Researcher: The target is a bacterial anti-anti-sigma factor.

Target sequence: MGVPLIEHDRYLLVPIQSRLTDTELSELRAALLRWVREQHPRGVMIDVTLLDVLDAYAVRTLSDVGHWARLGGAPTVVVGIRSEVAQAMDRFGLAFEEVATAPNWAEGLRVLAESA

Starting nanobody, numbered sequentially along its chain: DVQLVESGGGLVNPGGSLRLSCAASGRSLSNDIVGWFRQAPGKEREFVVAILPGGLTFDAVSLEGRFTISRDNAKNTVYLQINSLRPEDTAVYYCASMRVSNGQVVNSKKDYDYWGQGTLVTVSS

Predicted complex (target, then binder):
Amino acid sequence: MGVPLIEHDRYLLVPIQSRLTDTELSELRAALLRWVREQHPRGVMIDVTLLDVLDAYAVRTLSDVGHWARLGGAPTVVVGIRSEVAQAMDRFGLAFEEVATAPNWAEGLRVLAESA
Amino acid sequence: DVQLVESGGGLVNPGGSLRLSCAASGRSLSNDIVGWFRQAPGKEREFVVAILPGGLTFDAVSLEGRFTISRDNAKNTVYLQINSLRPEDTAVYYCASMRVSNGQVVNSKKDYDYWGQGTLVTVSS
């Protein structure tokens, strides 16, 4: 199952529709970093609103995207982490490092615009 | 053979509302990205709104939330509700669909595989 992209005002929006396998996450990472390198977006917003779980590999992979996209000139934000998902992350000691978070798209776009 | 057929266009007064339909045959829309585009006379075809299989929708910010997309999978049909119509909304409205895959750009007309013939919306001045 693929992850479509949305281009808005030169931002790259990434709506994750369903839980991804480790392989699918690795492929997504490669695709996003290639896109950042080739298209030079103003920023990247990854929407996880539809996900009911974020395991260690997902958190690490998305944080890695944020790290390398920022070095490529594209600040990155993860939006839509549900409160029950955030609580589960806290229980397992998981946190997004090297990538900003915001509650929704509107706040995420504000974060990206301020980081430009 | 895949076919998308738009309907519901017509002449409307400013401030009015209109509901367009896009009925599909030969392919289920339930797992597709479906978008609406429009083309005003002398202009390029532009993105209006799209709906993803998971129900997420994305609309063009310039349209100020006046355009709402919905999907009825049982009827294999997608709808566009247009509210607070303005003369600048006069255009041929097209629906389009594509399979979900990595790297497709939802609001780029170039990535859509199937297109309808369009339905004309005219907003009187």

Modeller: All structures and binding outcomes here are computed predictions, not assay measurements.

Researcher: What does N to A at position 102 of the binder do?

Modeller: Predicted binding is weaker. In CDR3, N102 lies against target G2 and hydrogen-bonds to the backbone of V3. Alanine's side chain cannot make that bond, which may explain why the variant has no reliable pose. The starting design remains the template.

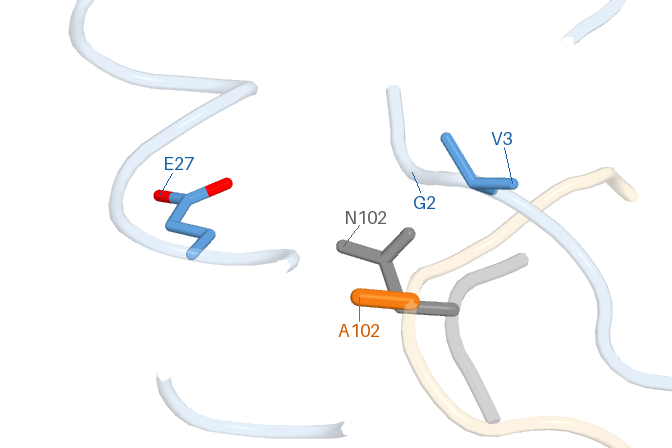
N to A at position 102 near target G2, V3 and E27, with the old side chain gray, the new one orange and target residues blue. Here and below, any dashes link polar atoms that lie close in one sampled model; only those that persist from model to model count as bonds in the text.

Researcher: And next door, S to N at position 101?

Modeller: It ranks about the same and is not kept. Either residue only grazes target G2, V3 and P4, so this side chain probably contributes little.

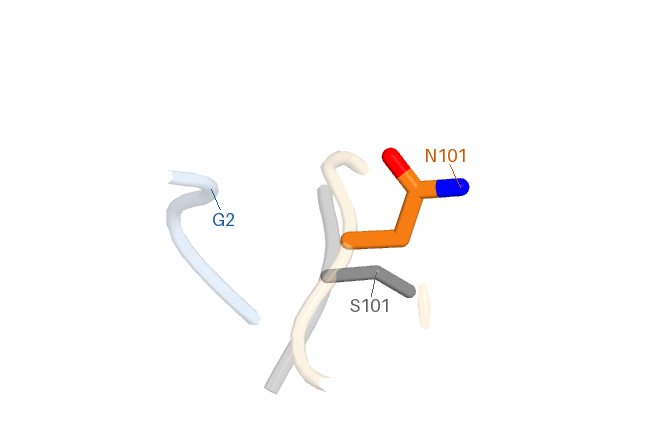
S to N at position 101, with target G2.

Researcher: How about G to L at position 55 with G to D at position 103?

Modeller: The pair ranks worse. Binder G55, in CDR2, only brushes target Q17, while G103, in CDR3, makes a backbone hydrogen bond with target V3. Replacing glycines restricts how loops bend, but the variant's placement is uncertain and either mutation could be responsible.

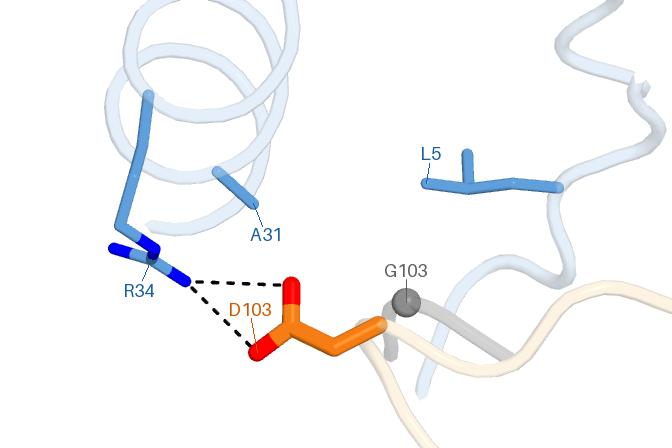
G to D at position 103, with target L5, A31 and R34.

Researcher: What about L to T at position 52?

Modeller: The modelled interaction gets weaker. In CDR2, L52 rests on target P4, P15 and Q17. Threonine is shorter and more polar, so it probably covers those prolines less well, though no dependable pose confirms this.

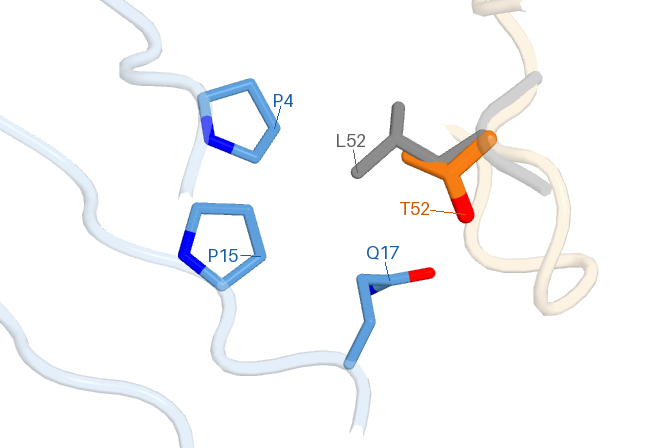
L to T at position 52, laid onto the template's pose, with target P4, P15 and Q17.

Researcher: Suppose L to I at position 56 comes with Q to F at position 104?

Modeller: That is a poorer predicted binder. In the template, CDR2's L56 contacts target P15, and CDR3's Q104 pairs its backbone with target L5. The variant cannot be placed reliably, so the contacts don't say which mutation hurts.

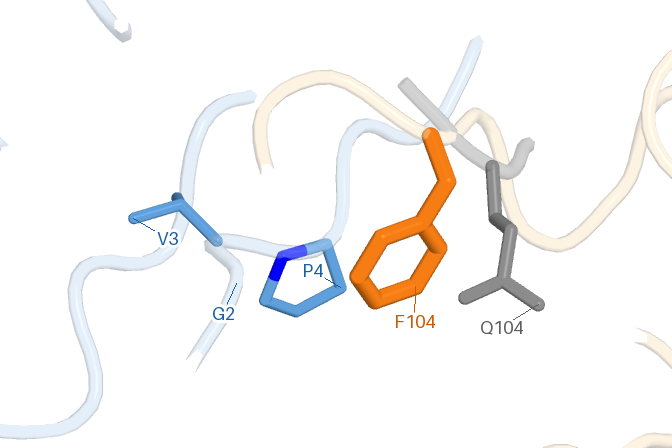
Q to F at position 104, with target G2, V3 and P4.

Researcher: And G to T at position 103 alone?

Modeller: The predicted effect is negative, and the pose is uncertain. Since the template's G103 bonds to target V3 through its backbone, I infer that the loop needs a shape or a close approach that glycine allows and branched threonine hinders.

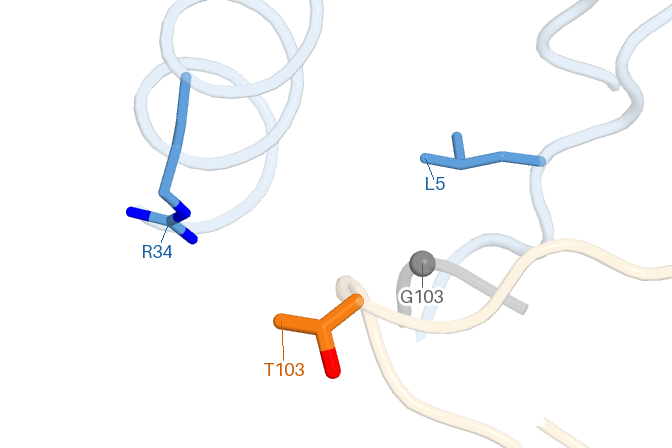
G to T at position 103, with target L5 and R34.

Researcher: What of L to N at position 52 plus V to Q at position 106?

Modeller: This variant ranks worse. Binder L52 covers target P4 and P15, and V106, in CDR3, sits on P4 and I6 while bonding to the backbone of L5. Polar amides probably suit that greasy patch poorly, but no clear pose emerges and the two effects cannot be separated.

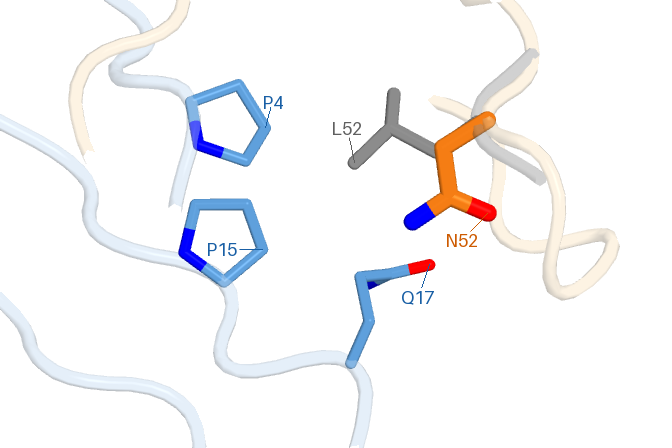
L to N at position 52, laid onto the template's pose, with target P4, P15 and Q17.

Researcher: How does G to P at position 54 fare?

Modeller: Predicted binding is weaker, with no settled pose. The backbone of G54, in CDR2, hydrogen-bonds to target Q17. Proline lacks a backbone NH and stiffens the loop, either of which could disturb that arrangement.

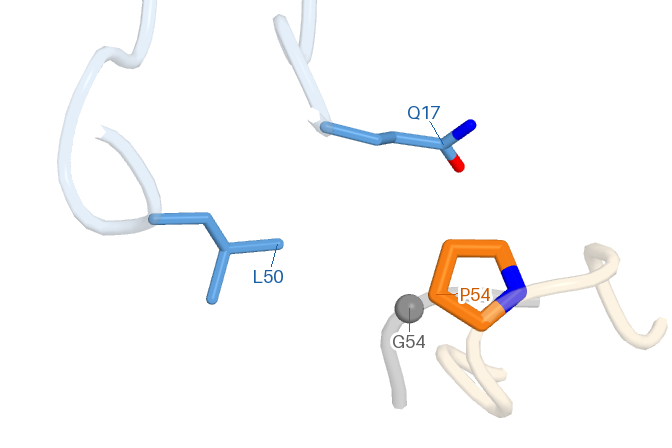
G to P at position 54, with target Q17 and L50.

Researcher: What happens with L to W at position 56 and N to F at position 102?

Modeller: The variant is a better predicted binder and becomes the template. Where L56 contacted target P15, W56 also reaches I6 and W105 and hydrogen-bonds to D47. F102 gives up asparagine's bond to target V3 but spreads over M1, G2 and V3 and the helix residues E24, E27 and L28. Binder S101 gains a backbone bond with V3. Both rings plausibly bury more surface, though neither can be credited alone.

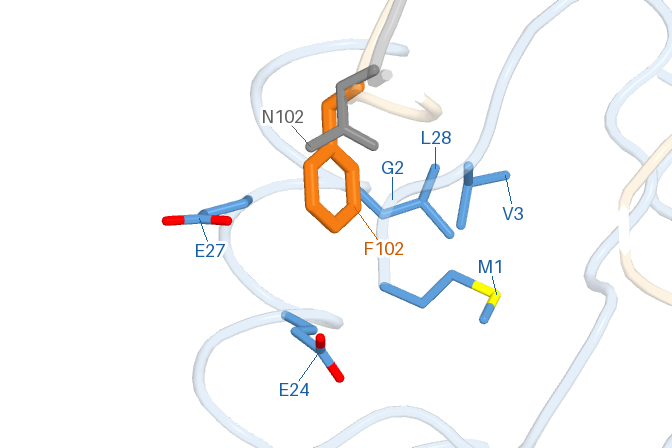
N to F at position 102, with target M1, G2, V3, E24, E27 and L28.

Researcher: On that template, what does P to N at position 53 do?

Modeller: Predicted binding is essentially unchanged, so the template stays. In CDR2, P53 hardly reaches target Q17, whereas N53 hydrogen-bonds to it. However, binder W56 loses its bond to target D47 and binder F58 loses contact with target H8, which may cancel the gain.

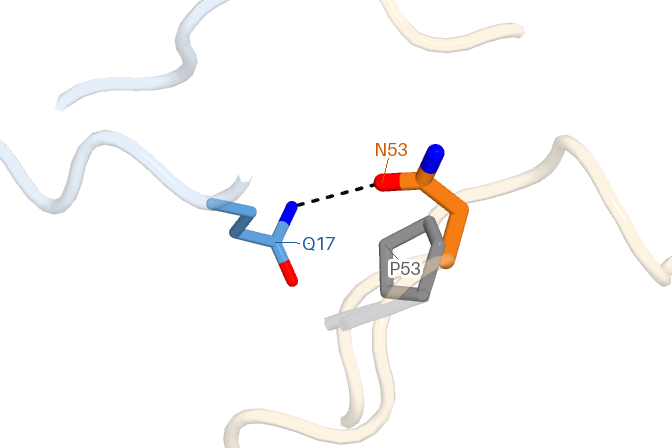
P to N at position 53, with target Q17.

Researcher: And V to G at position 106?

Modeller: The modelled interaction gets far weaker, and the binder has no trustworthy placement. Glycine removes the side chain that lay on target P4 and I6. Its flexibility may also loosen the backbone pairing with target L5, so valine probably both fills space and steadies the chain.

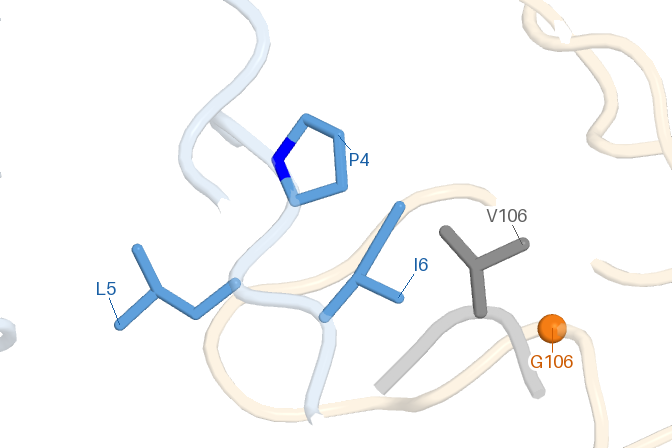
V to G at position 106, with target P4, L5 and I6.

Researcher: What about N to D at position 31 with F to Y at position 102?

Modeller: The predicted effect is negative. Position 31, in CDR1, makes no lasting target contact either way. Y102 hydrogen-bonds to the backbone of target M1 and keeps G2, V3 and E27, but loses E24 and L28. Binder G103 also loses its bond with V3, although binder F58 gains target L13 and binder V105 gains I6 and E7. The hydroxyl may draw the ring away from the helix, but the new charge at 31 could matter too.

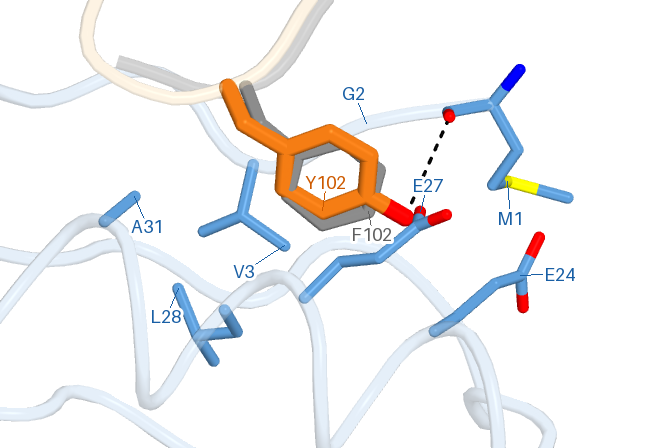
F to Y at position 102, with target M1, G2, V3, E24, E27, L28 and A31.

Researcher: And F to Y at position 58?

Modeller: Predicted binding is stronger, making this the template. In CDR2, F58 lay against target I6, H8 and W105. Y58 keeps I6 and H8 and adds a hydrogen bond to H8, which may outweigh losing W105. Elsewhere, binder W56 loses its D47 bond and framework V61 leaves target H8.

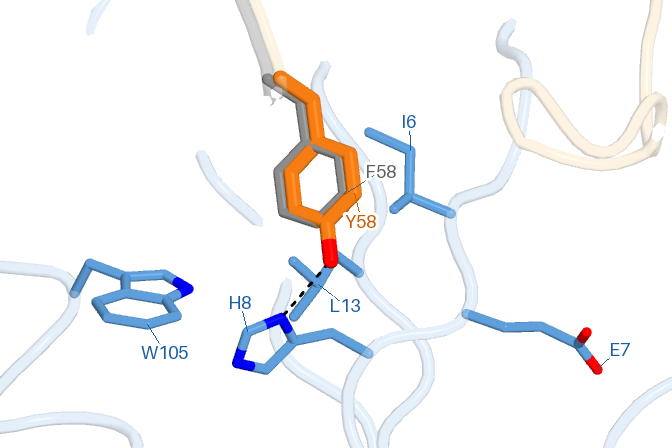
F to Y at position 58, with target I6, E7, H8, L13 and W105.

Researcher: How about G to S at position 55 with S to N at position 101?

Modeller: The ranking hardly moves, and neither is kept. Like glycine, binder S55 only skims target Q17. N101 retains the bond with target V3, a backbone interaction that needs no particular side chain.

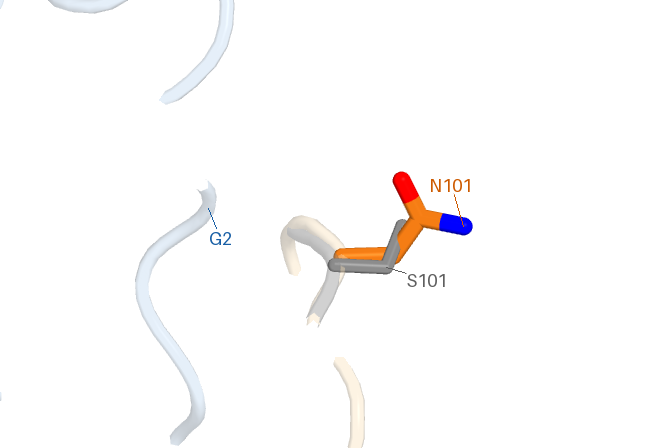
S to N at position 101, with target G2.

Researcher: What does L to W at position 52 give?

Modeller: A far better predicted binder, which becomes the template. Leucine contacted target P4, P15 and Q17; tryptophan keeps P15 and Q17 and trades P4 for I6, while binder V100 picks up P4. Binder G54 and G103 lose their bonds to Q17 and V3, and Y58 no longer packs against H8. Since threonine and the variant carrying asparagine ranked worse, I infer that this site rewards a broad, largely nonpolar side chain.

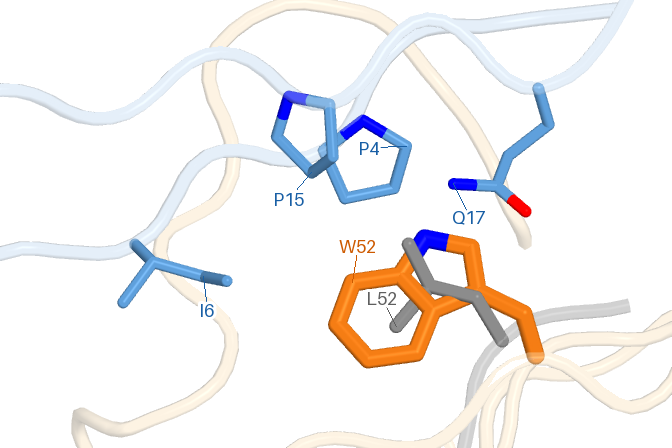
L to W at position 52, with target P4, I6, P15 and Q17.

Researcher: And W to L at position 56 with G to Y at position 103?

Modeller: That ranks far worse, with no credible pose. The template's W56 spans target I6, P15, Q17, L50 and W105, which leucine is probably too small to cover. G103 sits just beside target V3, L5, A31 and W35, where tyrosine may not fit. Either could cause the drop.

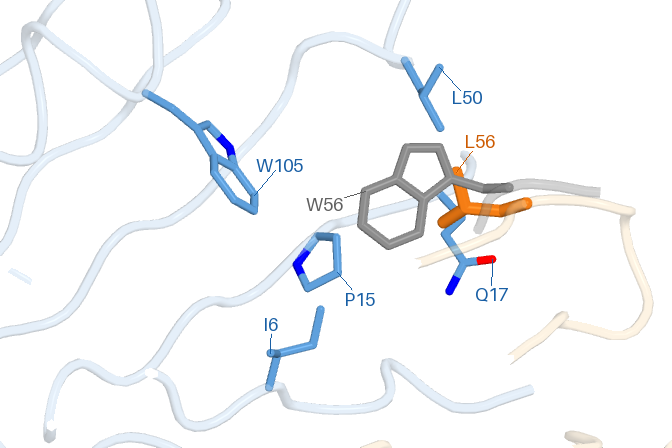
W to L at position 56, with target I6, P15, Q17, L50 and W105.

Researcher: Which design is best overall?

Modeller: The one carrying L to W at positions 52 and 56, F to Y at position 58 and N to F at position 102. It ranks far better than the start, and its predicted interface is confident.

Final sequence: DVQLVESGGGLVNPGGSLRLSCAASGRSLSNDIVGWFRQAPGKEREFVVAIWPGGWTYDAVSLEGRFTISRDNAKNTVYLQINSLRPEDTAVYYCASMRVSFGQVVNSKKDYDYWGQGTLVTVSS

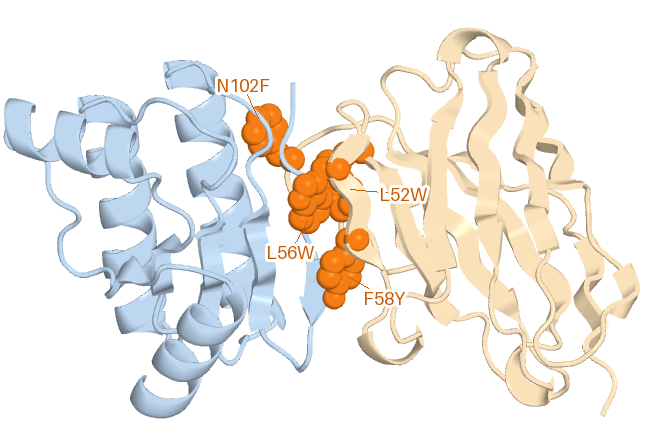
The whole final complex, with the target pale blue, the binder pale orange and side chains that differ from the start as orange spheres.

Researcher: So what does this target want from a binder?

Modeller: The predictions favor aromatic side chains in CDR2: W52 and W56 over target I6, P15 and Q17, and Y58 against target I6 and W105. In CDR3, they favor F102 between the target's N-terminus and the helix bearing E24, E27 and L28. Binder S101, Q104 and V106 pair backbones with target V3 and L5, and N107 bonds to the backbone of E7. Compact nonpolar residues complete the interface, with binder I33, V100 and V106 on target P4 and binder V105 on W35.

They argue against small polar residues at binder position 52, alanine at 102, proline at 54, glycine at 106 and replacing G103. A new hydrogen bond is no guarantee of stronger predicted binding, and the largest gain comes with a bigger ring even as hydrogen bonds are lost.